Single-residue variants of a minibinder against NsrR

The target is the HTH-type transcriptional repressor NsrR from Oscillibacter.

Target sequence: MLLTKETDYALRILRVLADEERATAAQLAQGEQIPQQFAYKILKKLEKGGIVRILRGADGGYILAAKLEQVSLFRLMQVMEEDSFISPCMNPDYQCPWCKAHGNTVCRAHINLTSIQKKLDQELEAHSLQEILFDG

Starting binder sequence: SPGKPIVYGLSDEELKELVKEYAGDSEDARLAVQYLIDAKELALKGGPEHASLRKVYAKDAIFIFEKLGQPEFVEAAKVLLNAQ

Backbone model:
């Protein structure tokens, strides 16, 4: 699945933080019906990616560290350690068995899938999290 | 790098003209230069989310320009392969 369960949970967390300004991992897990271990894992990725920041102390919790209008769905997928690859050969490290067996042949399928991949990535980049969560 | 002036010193149309002059106007040459242009676009955007497709375009350009015997354009594509 292109958008995983963790990315769906990340979207729910970010919606809450946009509305409530601040929440603890426990509040996010309970309020959004996310298993608490998943909430911590997702918040760690979001913090590493610069999308959220942890507040320390007795009034701790998480806040947004980025403007959701400046974070694309494509960027969020990268922060969640997900790719958009429509085929294994969109991974630059993939060694296609067919191409290996036909070493001097340009793979027509690779050419056409790469063109489709460009359009998909452009579409994912064109939509901000602000748009995804709140427009419409 | 000897490829940087080719990649960053030329417009897309100048790059197409240069490849046509040195590598000819075959389907392979047109495809390879388009891959250079596409990789350059992603390199200029930057960010880790664009790195995978940038590298695919760069590797595809390298493959074709090697077939065409065009070491200067191979070096240009390597600049894009190794872009930050």
């Amino acid at each position: 699945m292109l958008l995983t369960k963790e990315t769906d949970y990340a979207l729910r967390i970010l919606r809450v933080l946009a509305d409530e300004e601040r929440a603890t991992a426990a509040q996010l897990a309970q309020g959004e019906q996310i298993p608490q271990q998943f909430a911590y894992k997702i918040l760690k990725k979001l913090e590493k990616g610069g999308i959220v920041r942890i507040l320390r102390g007795a009034d701790g919790g998480y806040i947004l560290a980025a403007k959701l209008e400046q974070v694309s769905l494509f960027r969020l997928m990268q922060v969640m350690e997900e790719d958009s690859f429509i085929s294994p050969c969109m991974n630059p490290d993939y060694q296609c068995p067919w191409c290996k067996a036909h070493g001097n042949t340009v793979c027509r399928a690779h050419i056409n899938l790469t063109s489709i991949q460009k359009k998909l990535d452009q579409e994912l980049e064109a939509h901000s999290l602000q748009e995804i969560l709140f427009d419409g | 790098s000897p490829g940087k002036p080719i990649v960053y010193g030329l417009s897309d149309e100048e790059l197409k003209e240069l490849v046509k002059e040195y590598a000819g106007d075959s389907e392979d040459a047109r495809l390879a230069v388009q891959y250079l242009i596409d990789a350059k676009e992603l390199a200029l955007k930057g960010g880790p989310e664009h790195a995978s497709l940038r590298k695919v375009y760069a590797k595809d350009a390298i493959f074709i320009f090697e077939k065409l015997g065009q070491p200067e354009f191979v070096e240009a594509a390597k600049v894009l392969l190794n872009a930050q």

All structures and binding outcomes described here are computed predictions, not measurements.

(1) When K to M at position 67 of the binder is modeled, the complex with NsrR is destabilized relative to the starting design. In binder helix 4, K67 only grazes target N104 and V106, whereas methionine rests against V106. The closer nonpolar contact does not explain the decline, which may instead reflect the loss of a charged, easily solvated side chain. The starting design remains the template, meaning the best design so far, on which each swap is made.

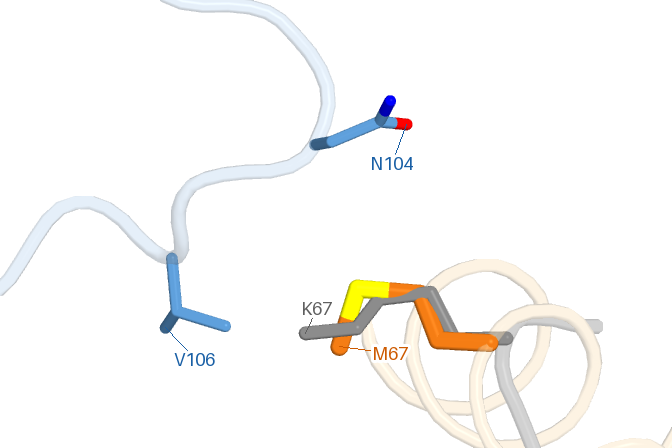
K to M at binder position 67 near target N104 and V106, with the old side chain in gray, the new one in orange and target residues in blue. Each close-up shows one of several predicted models, with close polar atoms joined by dashes; the description keeps to bonds found in a majority of the models.

(2) The predicted interaction between NsrR and the candidate with F to R at position 63 is essentially unaffected. This helix 4 side chain shifts its contact along a target loop, from N104 to V106, and binder Y35 gains a hydrogen bond to target T114. The long aliphatic stem of arginine plausibly stands in for the ring. The template keeps F63.

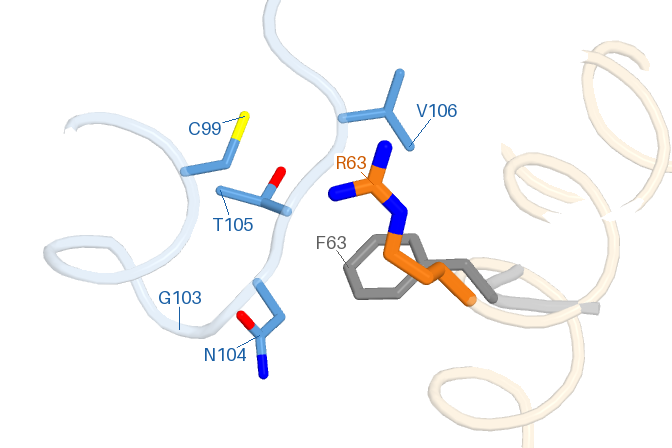
F to R at binder position 63, with target C99, G103, N104, T105 and V106.

(3) The candidate with Y to F at position 57, set against the template, is predicted to be a stronger binder of NsrR. Y57, in helix 4, lies against target T114, while phenylalanine reaches both T114 and K118. Binder D38 also gains packing with target K118, and binder E49 with target R75. The swap removes only a hydroxyl, which suggests that the threonine methyl and lysine methylenes prefer a wholly nonpolar ring. This candidate becomes the template.

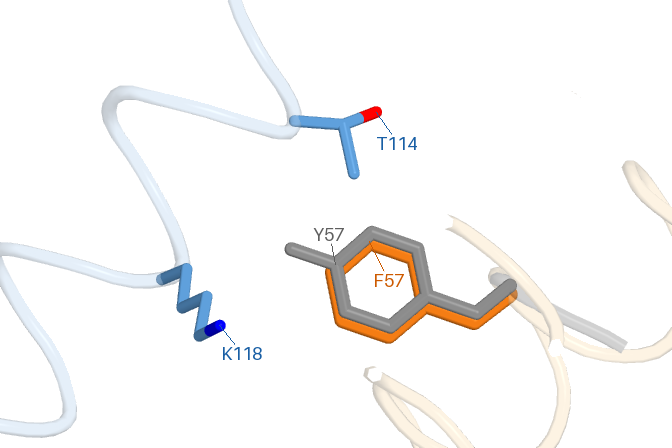
Y to F at binder position 57, beside target T114 and K118.

(4) With Y to Q at position 35, the binder is expected to grip NsrR better. Both side chains, on helix 3, make only marginal contact with target I111, so the local contacts do not explain the gain. Elsewhere, binder D60 settles against target I111 and binder I64 against target V106, while binder L31 eases away from I111. Removing a bulky ring may let helix 4 seat more closely. Q35 joins F57 in the template.

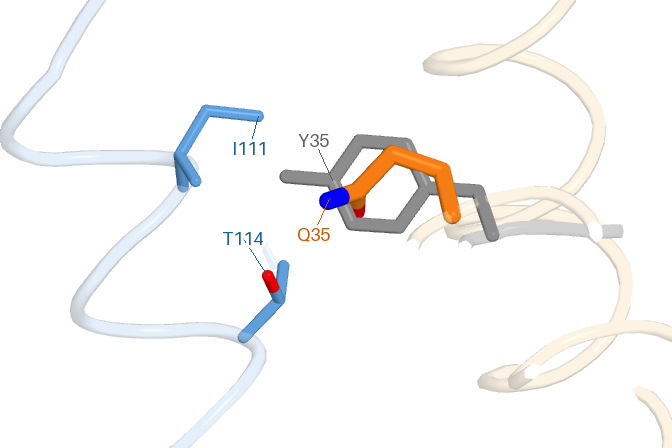
Y to Q at binder position 35, with target I111 and T114.

(5) Carrying D to N at position 38, the modeled complex appears more stable than that of the template. D38, in helix 3, packs against target K118 and forms a salt bridge with it. Asparagine replaces these contacts with a hydrogen bond to the same lysine, and binder Q35 gains a hydrogen bond to target T114. Since binder E41 already pairs with K118, a second carboxylate may add too little to repay the cost of shedding water. N38 is carried forward with Q35 and F57.

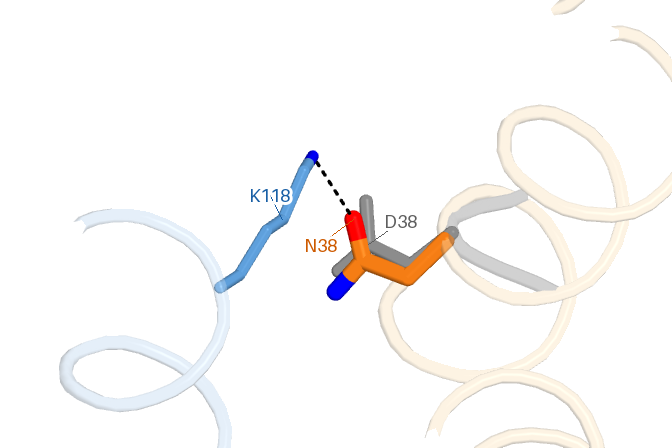
D to N at binder position 38, beside target K118.

(6) When D to P at position 60 is modeled, the complex is strongly destabilized. From helix 4, D60 hydrogen bonds to target H110 and lies against both H110 and I111; proline retains only the I111 contact. Binder V56 gains packing with target T114, but binder Q35 loses its hydrogen bond there. Proline both removes a polar partner and tends to distort helices, and this candidate cannot separate the two effects. The swap is dropped.

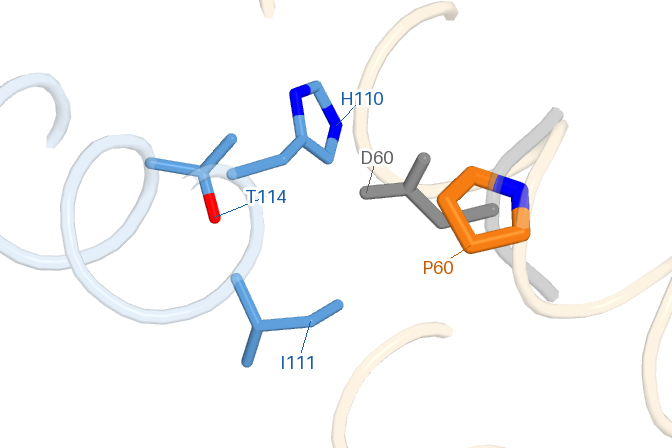
D to P at binder position 60, with target H110, I111 and T114.

(7) The computed interaction between NsrR and the candidate with K to R at position 55 is about unchanged. Arginine preserves the contact this helix 4 position makes with target P92 and adds a salt bridge to target D93, while binder K67 comes against target N104. An ion pair with a loop residue may be too exposed to water to contribute much. The template retains K55.

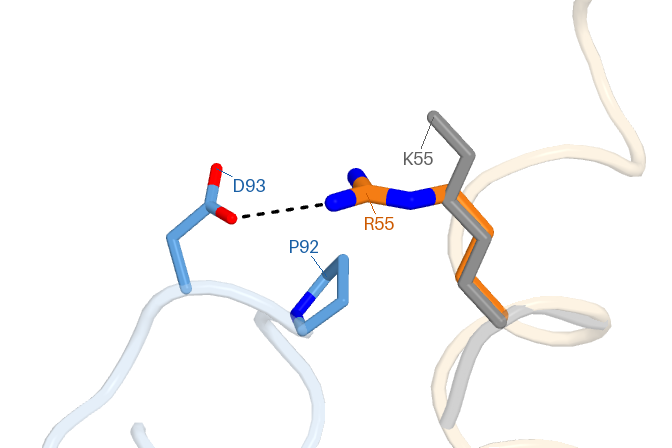
K to R at binder position 55, near target P92 and D93.

(8) With D to E at position 28, the binder is predicted to hold NsrR about as well as the template does. D28, in helix 3, scarcely reaches target V106, and the extra methylene of glutamate brings the two into contact. A charged side chain leaning on a valine probably buries too little nonpolar surface to matter. D28 stays.

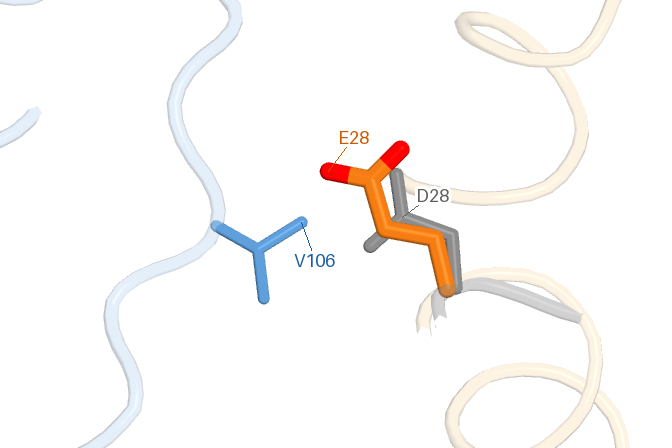
D to E at binder position 28, beside target V106.

(9) The candidate with N to E at position 38, compared with the template, is a weaker predicted binder of NsrR. Glutamate exchanges the hydrogen bond to target K118 for packing and a salt bridge, and the bond between binder Q35 and target T114 disappears. This mirrors the arrangement with aspartate. Both acids rank below asparagine, suggesting that a neutral amide here is more compatible with the neighboring Q35 hydrogen bond. N38 is kept.

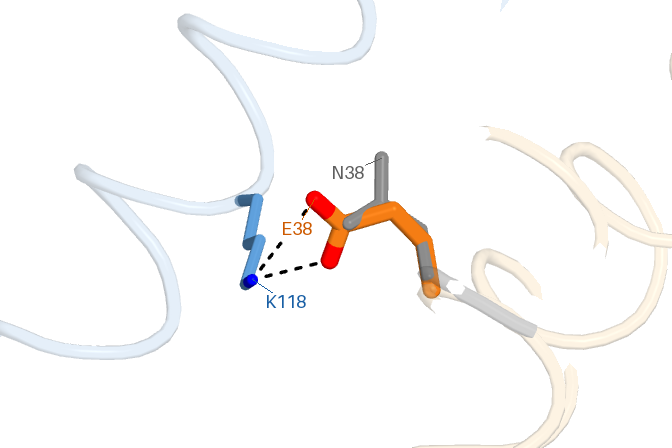
N to E at binder position 38, beside target K118.

(10) Carrying F to P at position 63, the predicted complex looks less stable than that of the template. F63 now spreads across target N104, T105 and V106, whereas proline merely brushes V106. Binder Q35 loses its contacts with target I111 and T114, although a close approach of like charges, binder E49 and target E125, is relieved. Because arginine was tolerated here, the likely fault is that proline, lacking a backbone NH, disturbs helix 4. The template is unchanged.

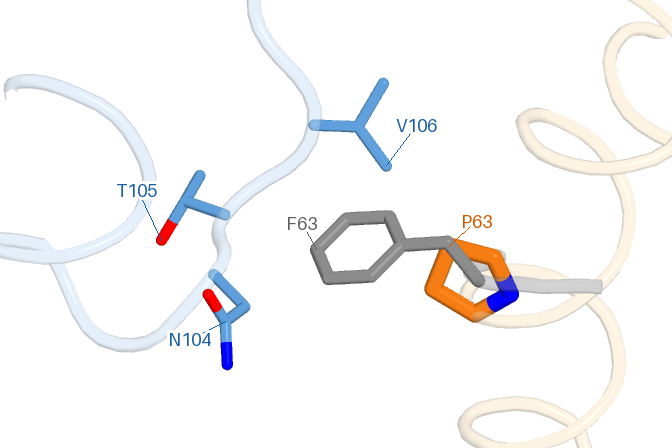
F to P at binder position 63, with target N104, T105 and V106.

(11) When F to M at position 63 is modeled, the stability of the complex is largely unaffected. Like proline, methionine gives up the packing across target N104 to V106 and keeps only a faint contact with V106. Unlike proline, it fits readily in a helix. The comparison implies that an intact backbone matters more at this position than the contacts of the ring. F63 remains in place.

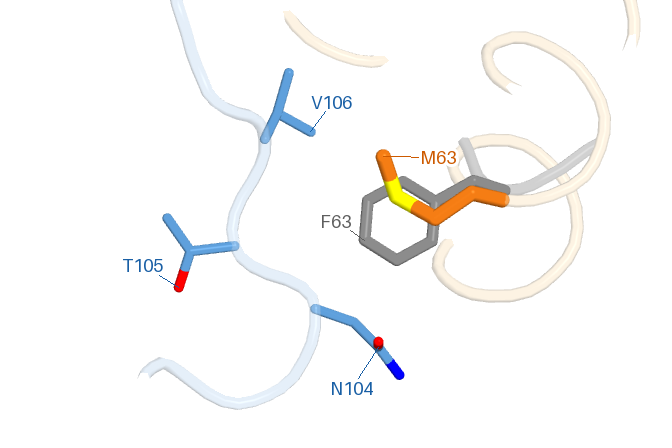
F to M at binder position 63, with target N104, T105 and V106.

(12) The predicted interaction between NsrR and the candidate with P to D at position 48 neither benefits nor suffers appreciably. Both residues sit against target Q78. The position lies at the beginning of helix 4, where proline and aspartate are both generally well accommodated, which may explain their equivalence. The swap is not adopted.

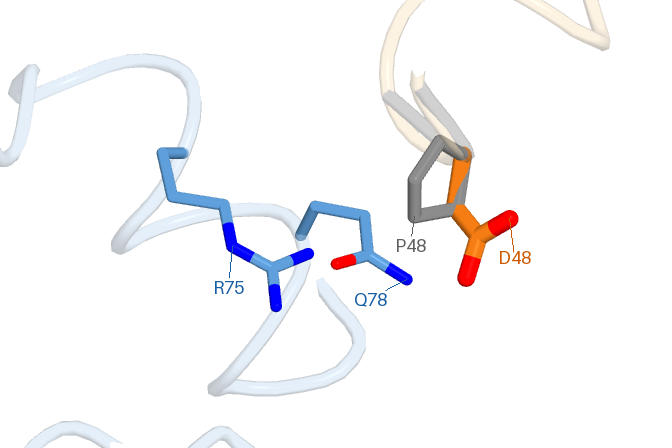
P to D at binder position 48, near target R75 and Q78.

(13) The candidate with E to H at position 49, set against the template, is computed to bind NsrR more weakly. E49, early in helix 4, contacts target F74 and Q78 but lies near the like-charged target E125. Histidine keeps F74, leaves Q78 and reaches target S84, F85 and D121, hydrogen bonding to S84 and D121. Meanwhile, binder Q35 loses its contacts with target I111 and T114, and binder N38 trades its hydrogen bond to target K118 for simple packing. The new contacts seem to shift the binder at the expense of helix 3. E49 is retained.

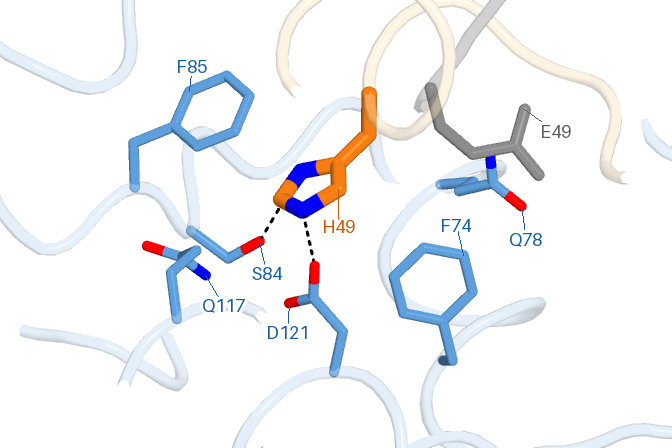
E to H at binder position 49, with the old binder overlaid on the new pose, near target F74, Q78, S84, F85, Q117 and D121.

(14) With F to H at position 57, the binder is expected to grip NsrR less well. Phenylalanine fits against target T114 and K118, but the smaller, more polar imidazole hardly meets either. The hydrogen bonds from binder Q35 and N38 to those residues are also lost, and new packing of N38 with K118 and binder E49 with target R75 does not compensate. Together with tyrosine, histidine points to a preference for a nonpolar ring. The template keeps F57.

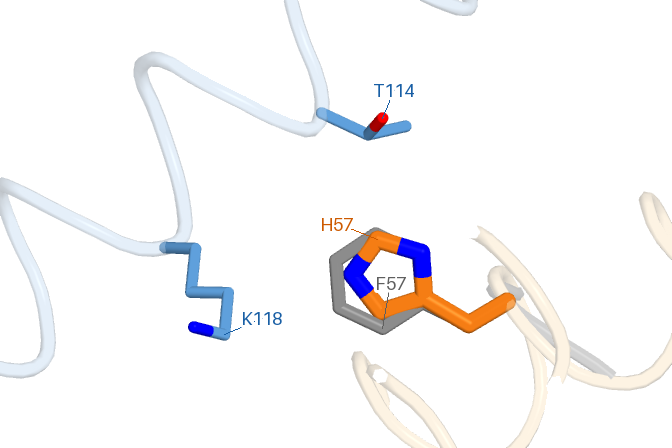
F to H at binder position 57, beside target T114 and K118.

(15) Carrying K to M at position 55, the modeled complex appears about as stable as that of the template. Methionine lies against target P92 as lysine does, and binder K67 again gains contact with target N104. Lysine, arginine and methionine perform alike, so the position seems to use a long aliphatic segment regardless of charge. K55 stays.

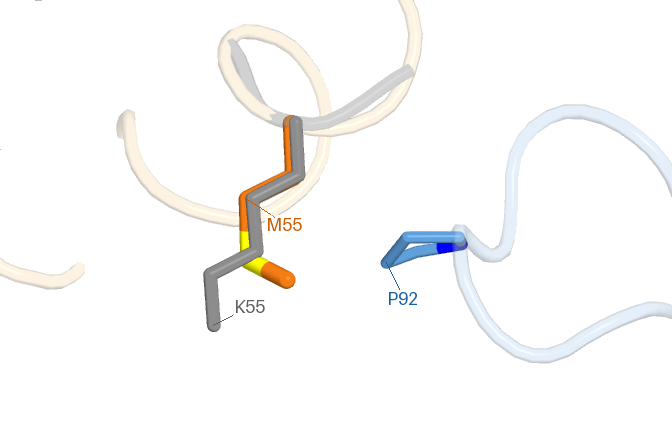
K to M at binder position 55, beside target P92.

(16) When D to A at position 60 is modeled, the complex is severely destabilized. Alanine loses the hydrogen bond to target H110 and the packing with target I111, leaving only a glancing contact with H110. The bond from binder Q35 to target T114 is lost too. Since alanine favors helices, the large penalty it shares with proline most likely comes from losing the aspartate side chain. D60 is kept.

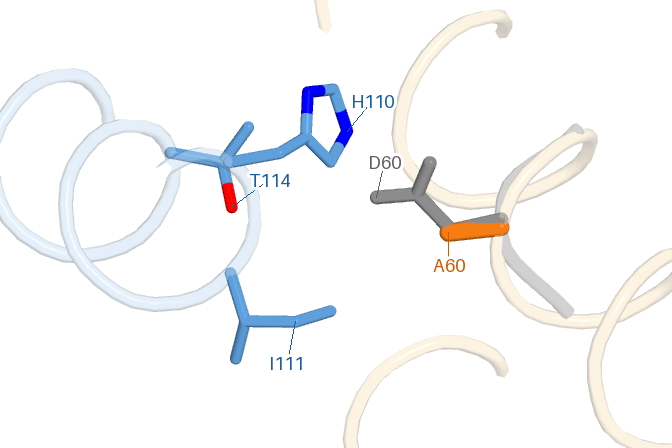
D to A at binder position 60, with target H110, I111 and T114.

(17) The computed interaction between NsrR and the candidate with L to I at position 31 is essentially unaffected. L31, in helix 3, only skims target V106 and I111. Isoleucine makes fuller contact with I111, and binder F63 extends its packing to target G103. These additions are apparently too minor to change the outcome, and the swap is not carried forward.

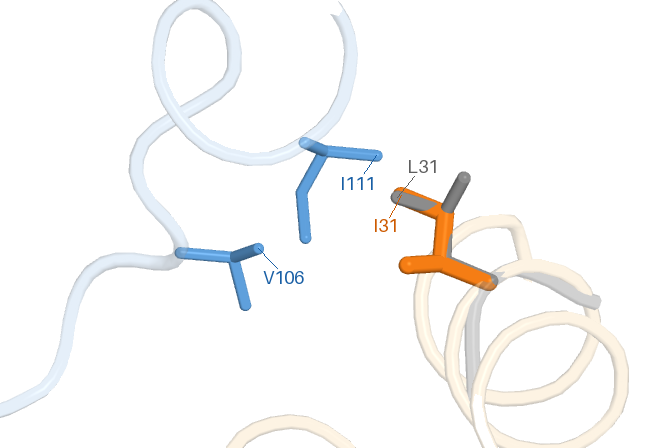
L to I at binder position 31, near target V106 and I111.

The best design overall is candidate 5, which combines Y to Q at position 35, D to N at position 38 and Y to F at position 57. It ranks far above the starting design in predicted binding, and its interface is modeled with confidence.

Final binder sequence: SPGKPIVYGLSDEELKELVKEYAGDSEDARLAVQQLINAKELALKGGPEHASLRKVFAKDAIFIFEKLGQPEFVEAAKVLLNAQ

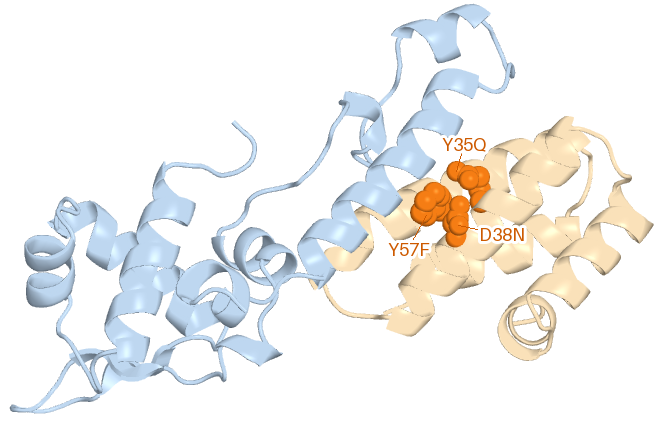
The whole final complex, with NsrR in pale blue, the binder in pale orange and the changed side chains Q35, N38 and F57 as orange spheres.

The predictions favor a binder that presents helices 3 and 4 to the target helix bearing H110, I111, T114 and K118. The strongest preference is for aspartate at binder position 60, hydrogen bonded to target H110. Position 57 favors nonpolar phenylalanine against target T114 and K118. Positions 35 and 38 favor neutral amides that hydrogen bond to those same two residues, and position 49 does better with glutamate than histidine despite a nearby like charge.

Around this center, binder E27, E41 and K45 form salt bridges with target R108, K118 and E125, respectively. Binder H50 meets target F74 and E125, binder L53 covers target Q117 and K118, binder I64 rests on target V106, and binder S52, V56 and K59 engage the target loop around P92. These positions are not varied, so their importance is inferred from contacts alone. Binder positions 28, 31, 48 and 55 accept the alternatives tried, and position 63 accepts arginine or methionine.

The predictions disfavor proline at binder positions 60 and 63, alanine at 60, polar rings at 57, acids at 38, tyrosine at 35 and methionine at 67. They also give little reason to add contacts for their own sake, especially where these cost the hydrogen bonds to target T114 and K118.